# Editing a nanobody against a Penicillium RNase III domain-containing protein

The target was an RNase III domain-containing protein from Penicillium.

Target sequence: MSTYLSAESIRAIESILNYEFHDKSLLDKAFEAPGATEARGGHQRQALIGDAALKLVLTELGYEGNASTGEITISRDSRVSNENLKRLGESLGLNAYFRLNPSSQGVVPRSMMATTMEAIIGAVYLDSGKDMATTRALVNRLGI

Starting nanobody: EVQLVESGGGLVQAGGSLRLSCVASGIILNEGATAWYRQPPGNERDWVATILGDVILYADSVKGRFTVSRDNAKNTLYLQMNSLEPEDTATYYCWDNKNFIWGQGTLVTVSS

Structure prediction before any mutation:
Amino acid sequence: MSTYLSAESIRAIESILNYEFHDKSLLDKAFEAPGATEARGGHQRQALIGDAALKLVLTELGYEGNASTGEITISRDSRVSNENLKRLGESLGLNAYFRLNPSSQGVVPRSMMATTMEAIIGAVYLDSGKDMATTRALVNRLGI
Amino acid sequence: EVQLVESGGGLVQAGGSLRLSCVASGIILNEGATAWYRQPPGNERDWVATILGDVILYADSVKGRFTVSRDNAKNTLYLQMNSLEPEDTATYYCWDNKNFIWGQGTLVTVSS
């Protein structure tokens, strides 16, 4: 599969995630803003999957810890917030790998990093064969 | 009570060195991404360096000059800053992502 990310960049990102992709194109797509290529939507569909998987992982962790429903909701909402995901992704240097819409003239959309983080989670979920144990390991690795 | 406390900031001449410390209490620093940020006067807070397990990352502007490290026995994150430039002037903050907490910051001023 051809990718826009170099093999070197892919290895760097895989080291951050502690996950080696079988289909590198899933990781490559995660960094593509809507409109960055002729393909529509960029990372959005993977991010939708990743959002659901992330919320399930966090909900399961709270359930397993015998947290109340209110405690689970407050903690989950805080950790999935755009602010938290953006801060984490920036501290991992992941902004260096963005592919932006050329018409944006280099301006990074406000939700770009949060959506990318969700798309990465979605990419691992899909690439692992929809394995929630692998997805949970990623969430734990990243400290979400 | 959970807190991160930075220290080691001060005034230094260009070309000099400083070592910042971030001591954590109430949490363990080695369980997720822990990072240094800096906020130059009148500007937004910028990422500087991160430790995540075996992975160590630096912003391009500090590569080769700054070194981040962690002492797990002291629950302390360090930032060794060498070859300081006036552009490095900022308040430096420690951040722990897993616990969603910032330190209070320590001011570094680099004079020419």

All structures and outcomes described here were computed, not measured.

## Design 1: Leu57→Val and Asn97→Phe

In the starting nanobody, the first parent, Leu57 of CDR2 rested against target Ile16 and Leu92. Asn97 of CDR3 touched target Leu88 and hydrogen-bonded to the backbone of Gly143. The double edit underperformed badly in silico. No reliable binding pose emerged, and the effect of shortening the leucine could not be separated from that of losing the amide.

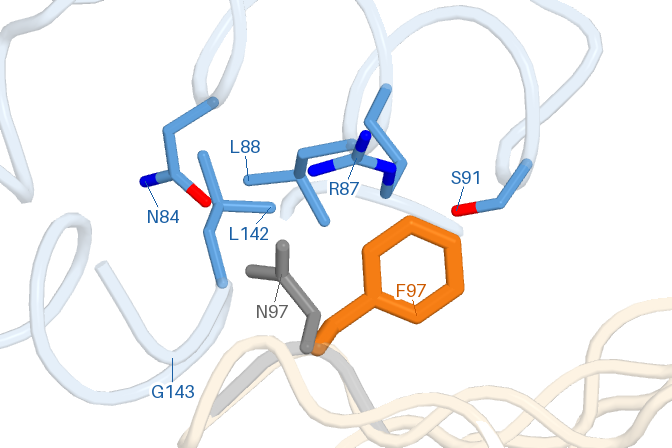
Asn97→Phe overlaid on the parent's pose near target Asn84, Leu88 and Gly143, with the old side chain gray, the new one orange and target residues blue. These views use one predicted model apiece and draw its polar contacts as dashes; only those that persist from model to model count as bonds in the text.

## Design 2: Asn97→Ala

This edit trimmed the binder residue that met target Leu88 and Gly143 to a methyl group. It was predicted to be strongly deleterious. The pose was uncertain, but as a single edit it suggested that the asparagine's packing, hydrogen bonding or both mattered.

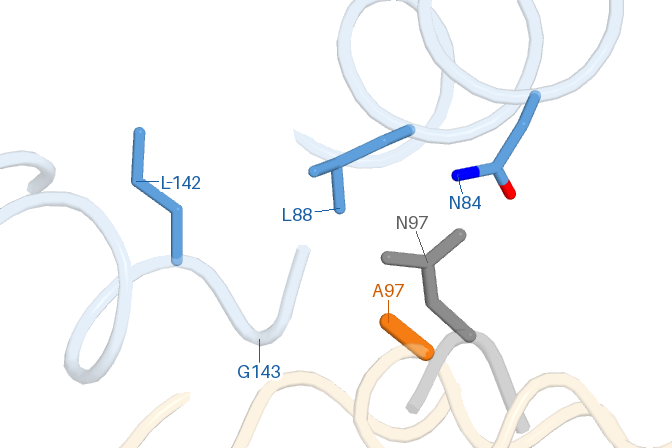
Asn97→Ala beside target Asn84, Leu88, Leu142 and Gly143.

## Design 3: Thr50→Glu and Gly53→Ile

In CDR2, Thr50 lay against target Ser91 and hydrogen-bonded to its backbone, while Gly53 grazed target Arg141. The design fell far below the parent in silico and could not be placed reliably. Burying a charge or crowding a glycine turn could each have been responsible.

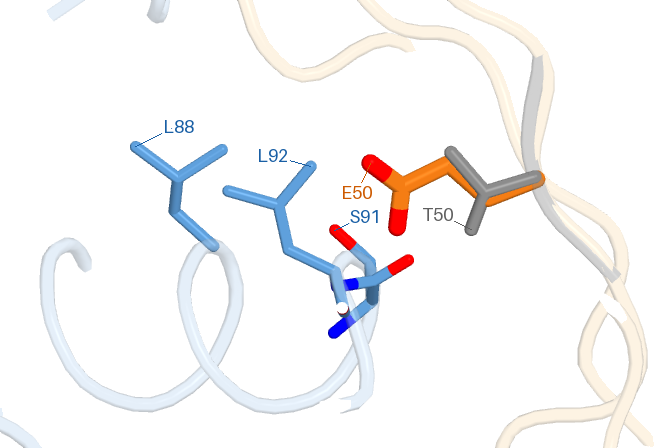
Thr50→Glu overlaid on the parent's pose near target Leu88, Ser91 and Leu92.

## Design 4: Thr50→Tyr and Phe100→Glu

Binder Thr50, the partner of target Ser91, was replaced along with Phe100 of CDR3, which leaned on target Asn84. Together the edits were predicted to be highly deleterious. There were no dependable contacts to inspect, though a tyrosine ring may have been too large for the threonine's place, and the added charge may also have cost something.

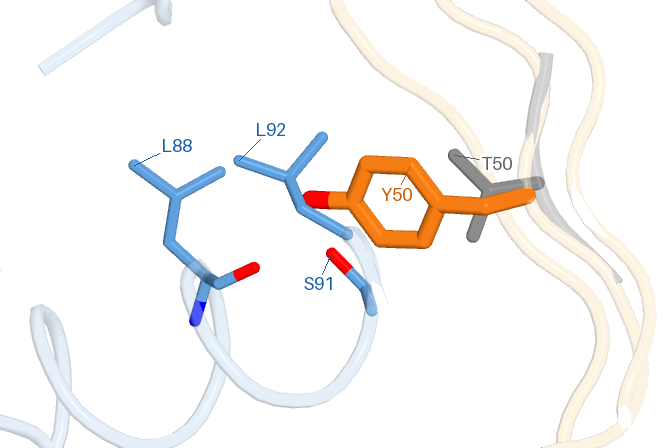
Thr50→Tyr superimposed on the parent's pose beside target Leu88, Ser91 and Leu92.

## Design 5: Thr50→Arg and Leu57→Ile

Both edits fell in CDR2, where Thr50 met target Ser91 and Leu57 met target Ile16 and Leu92. In silico, the pair underperformed by a wide margin, leaving the pose unresolved. A long, charged arginine plausibly fitted poorly so near the target's backbone, although neither edit was isolated.

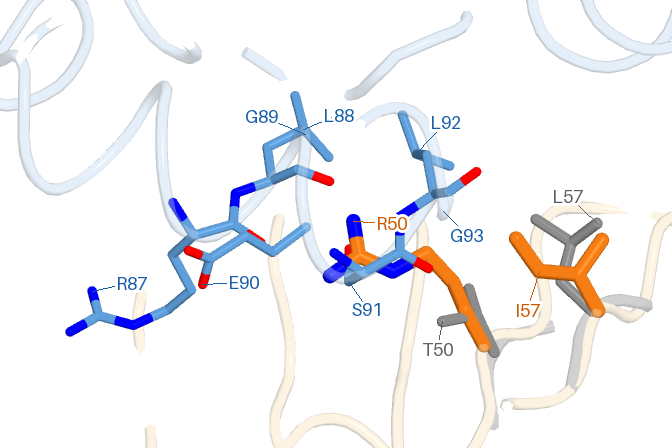
Thr50→Arg and Leu57→Ile overlaid on the parent's pose along target Arg87 to Gly93.

## Design 6: Leu57→Ile and Asn97→Leu

Binder Leu57, against target Ile16 and Leu92, became its isomer, and binder Asn97, against target Leu88 and Gly143, became nonpolar. The combination was predicted to be deleterious, though less severely than the preceding designs. No trustworthy pose was found. Leucine is close to asparagine in shape but its side chain cannot hydrogen-bond, which may account for the loss.

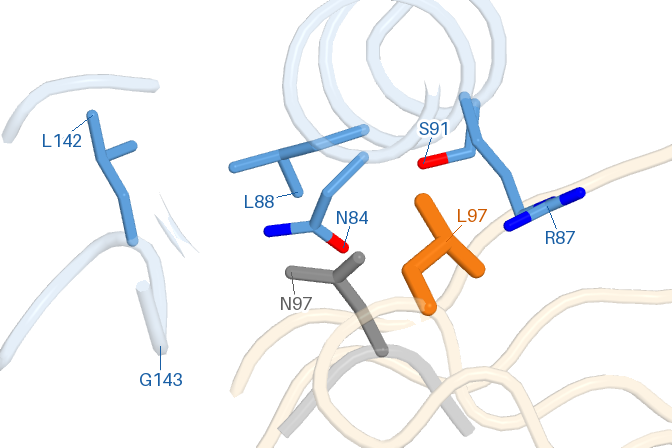
Asn97→Leu superimposed on the parent's pose near target Asn84, Leu88 and Gly143.

## Design 7: Trp95→Ile

Trp95 of CDR3 lay against target Arg87. Replacing it made the design underperform heavily in silico, with no well-defined pose. An indole offers arginine a broad face for stacking and cation–π attraction, which the smaller, aliphatic isoleucine probably could not replace.

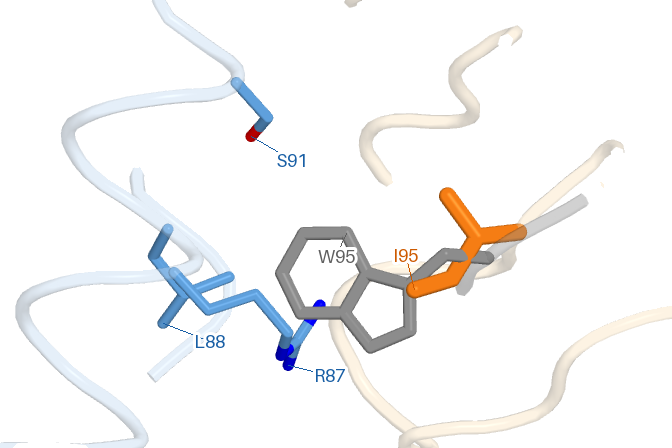
Trp95→Ile beside target Arg87, Leu88 and Ser91.

## Design 8: Leu57→Lys

Here the binder leucine touching target Ile16 and Leu92 was changed alone. The prediction was strongly deleterious. Although the new contacts could not be established, a likely reason was the cost of drawing a charged amine out of water and against two hydrophobic side chains.

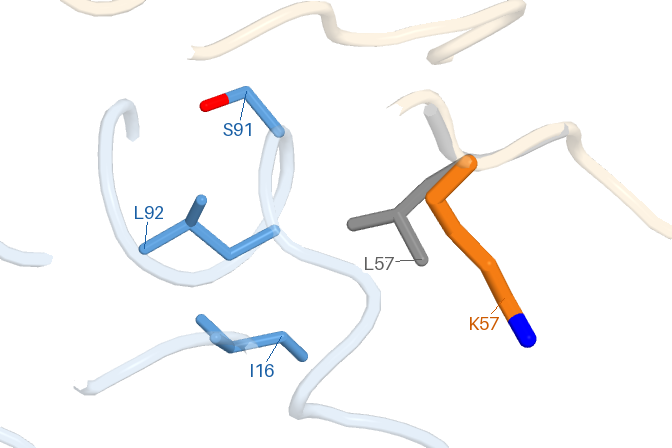
Leu57→Lys overlaid on the parent's pose near target Ile16, Ser91 and Leu92.

## Design 9: Leu52→Tyr and Phe100→Tyr

Leu52 of CDR2 contacted target Arg141, and binder Phe100 contacted target Asn84. With tyrosine at both positions, the design greatly underperformed the parent in silico. Its pose was too uncertain for contacts to explain why, and the starting nanobody remained the parent.

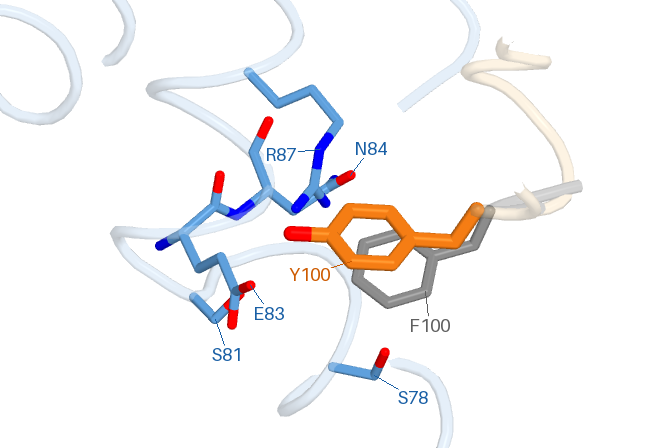
Phe100→Tyr superimposed on the parent's pose near target Glu83, Asn84 and Arg87.

## Design 10: Phe100→Gln

The binder's aromatic ring against target Asn84 gave way to a neutral amide. This edit was predicted to be strongly beneficial, and the design became the parent.

Gln100 hydrogen-bonded to target Asn84. Elsewhere, binder Val55 gained contact with target Ser15, while the backbone of binder Lys98 lost its hydrogen bond to target Arg79. The gain probably came from giving a polar target residue a partner able to donate and accept hydrogen bonds, as a phenyl ring could not.

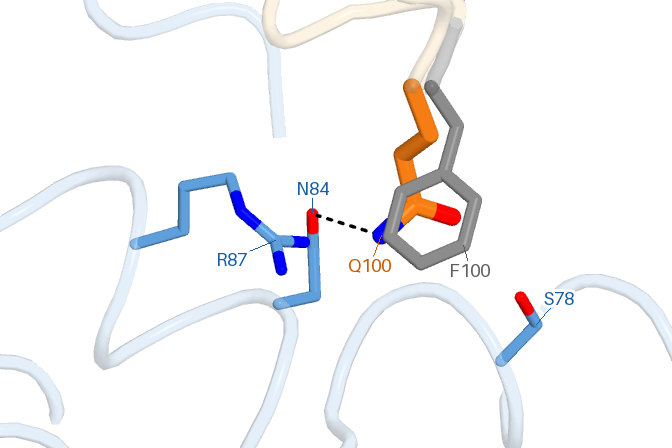
Phe100→Gln beside target Ser78, Asn84 and Arg87.

## Design 11: Leu52→Met and Leu57→His

Two CDR2 leucines were exchanged: Leu52, next to target Arg141, and Leu57, next to target Ile16 and Leu92. The result fell far short of the new parent in silico and lacked a credible pose. Polar histidine may have suited the hydrophobic patch as poorly as lysine, but methionine could have shared the blame.

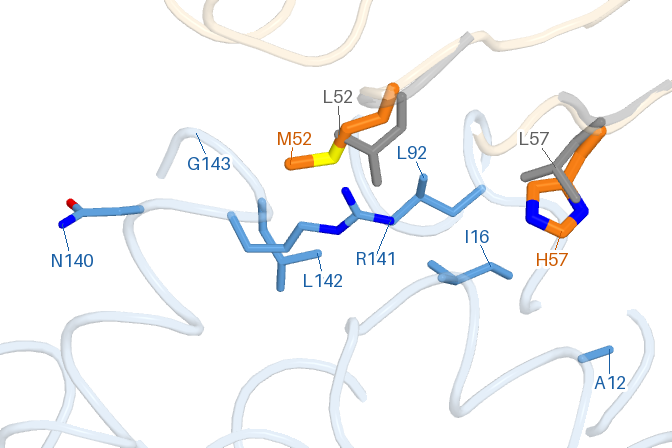
Leu57→His and Leu52→Met overlaid on the parent's pose near target Ile16, Leu92 and Arg141.

## Design 12: Glu31→Thr and Asn97→Tyr

In this parent, Glu31 of CDR1 only brushed target Gly143, and binder Asn97 sat against target Leu88. The edits were predicted to be very deleterious and were dropped. The pose was again unreliable. As in design 1, an aromatic ring at binder position 97 may have been too bulky, but both designs carried a second edit.

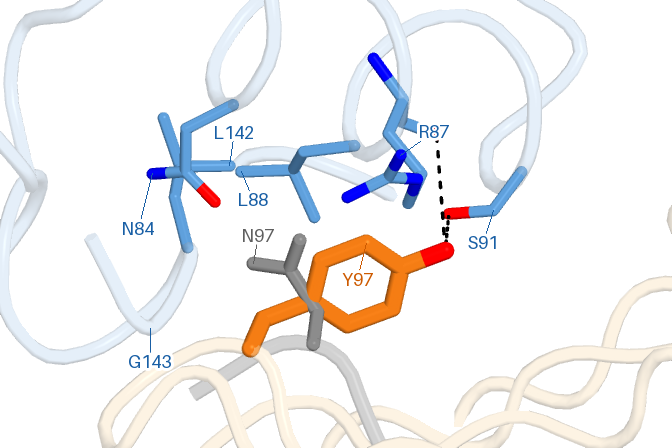
Asn97→Tyr beside target Asn84, Leu88 and Gly143.

## Design 13: Leu57→Ile and Lys98→Arg

Binder Leu57 covered target Ile16 and Leu92, while Lys98 of CDR3 rested on target Gly143. This design outperformed the parent in silico, and both edits were carried forward.

Ile57 kept the leucine's partners, although binder Val55 lost touch with target Ile16. Arg98 hydrogen-bonded to both the backbone and the side chain of target Asn140. Its guanidinium group, a versatile donor, was a plausible source of the gain, but was never tested alone. Ile57 had also appeared in designs 5 and 6, hinting that their other edits caused those losses, though the parent differed.

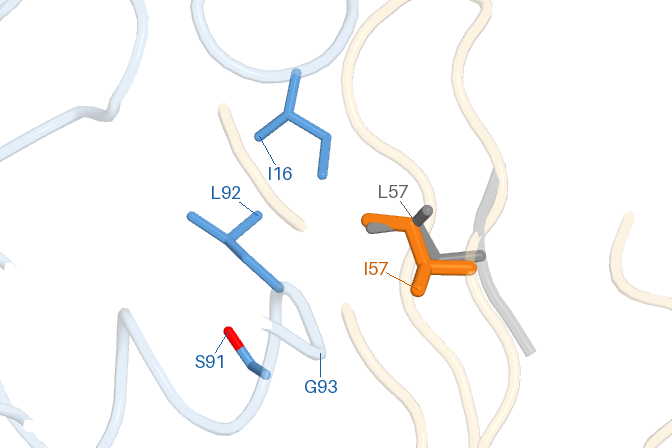
Leu57→Ile beside target Ile16, Ser91 and Leu92.

## Design 14: Ala33→Leu and Asn97→Gln

Ala33 of CDR1 scarcely reached target Leu88. Binder Asn97 touched that same leucine and now hydrogen-bonded to the backbones of target Leu142 and Gly143. The pair was predicted to be beneficial, making this design the parent.

Leu33 reached target Leu92. Gln97 kept the contact with target Leu88 and the bond to Gly143, and also nestled against that glycine. It gave up the bond to target Leu142 and formed one to Asn84. Unlike the other replacements for Asn97, glutamine preserved the amide. Its longer reach, the leucine's added hydrophobic contact or both may have helped.

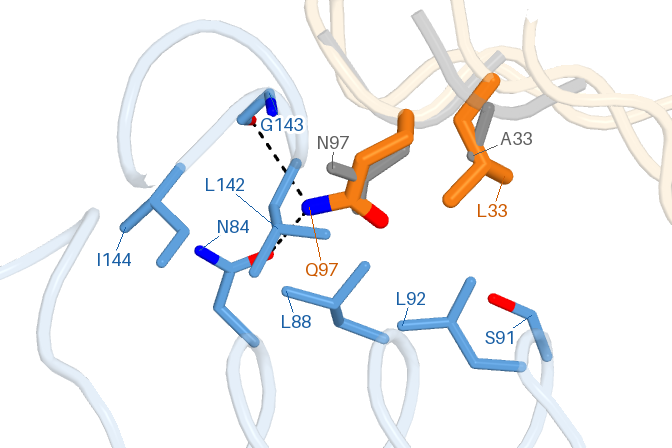
Asn97→Gln and Ala33→Leu beside target Asn84, Leu88, Leu92 and Gly143.

## Design 15: Gln100→His

Binder Gln100, hydrogen-bonded to target Asn84, was exchanged for histidine. The edit was predicted to be about neutral, so the parent was kept. His100 also bonded to Asn84, and framework Tyr37 gained a hydrogen bond to target Ser91 without evident benefit. The imidazole apparently did the same job as the amide.

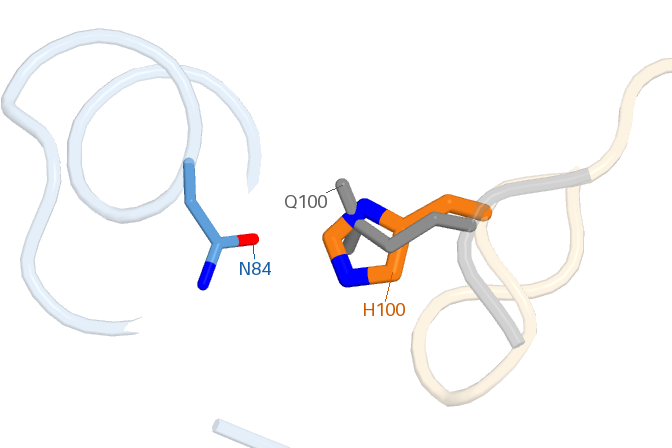
Gln100→His beside target Asn84.

## The resulting nanobody

Design 14 was the best overall and far outperformed the starting nanobody in silico. It carried Ala33→Leu, Leu57→Ile, Asn97→Gln, Lys98→Arg and Phe100→Gln, and its interface was predicted with confidence.

Final sequence: EVQLVESGGGLVQAGGSLRLSCVASGIILNEGLTAWYRQPPGNERDWVATILGDVIIYADSVKGRFTVSRDNAKNTLYLQMNSLEPEDTATYYCWDQRNQIWGQGTLVTVSS

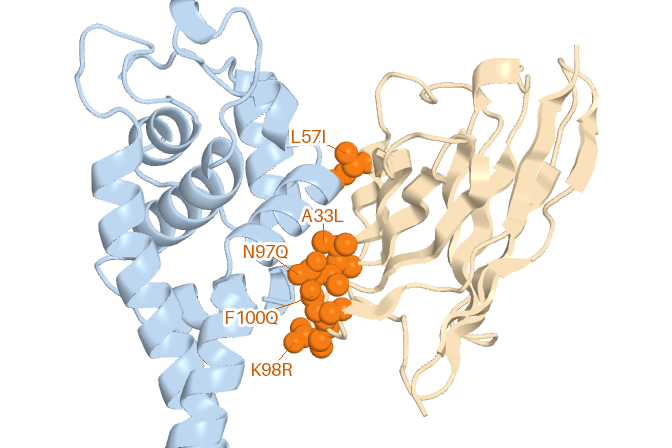
The final complex, with the target pale blue, the binder pale orange and side chains that differ from the start as orange spheres.

## What this target wants from a binder

The predictions favored hydrogen-bonding side chains in CDR3: an amide at position 97 beside target Leu88 and Gly143, arginine at 98 for target Asn140, and glutamine or histidine at 100 for target Asn84. Only the gain at position 100 was traced to a single edit.

Around target Ile16 and Leu92, they favored aliphatic binder residues, namely Leu33, Val55 and isoleucine or leucine at 57. The rest of the modelled interface relied on retained binder residues: Trp47 and Thr50 bonded to the backbone of target Ser91, Leu52 met target Arg141, and Trp95 and Trp102 lay against target Arg87.

The clearest edits to avoid were Leu57→Lys, Trp95→Ile and Asn97→Ala, each predicted to be strongly deleterious alone. Large or charged residues at binder position 50, aromatic rings or leucine at 97, and replacements for Leu52 were also disfavored, though only in paired edits.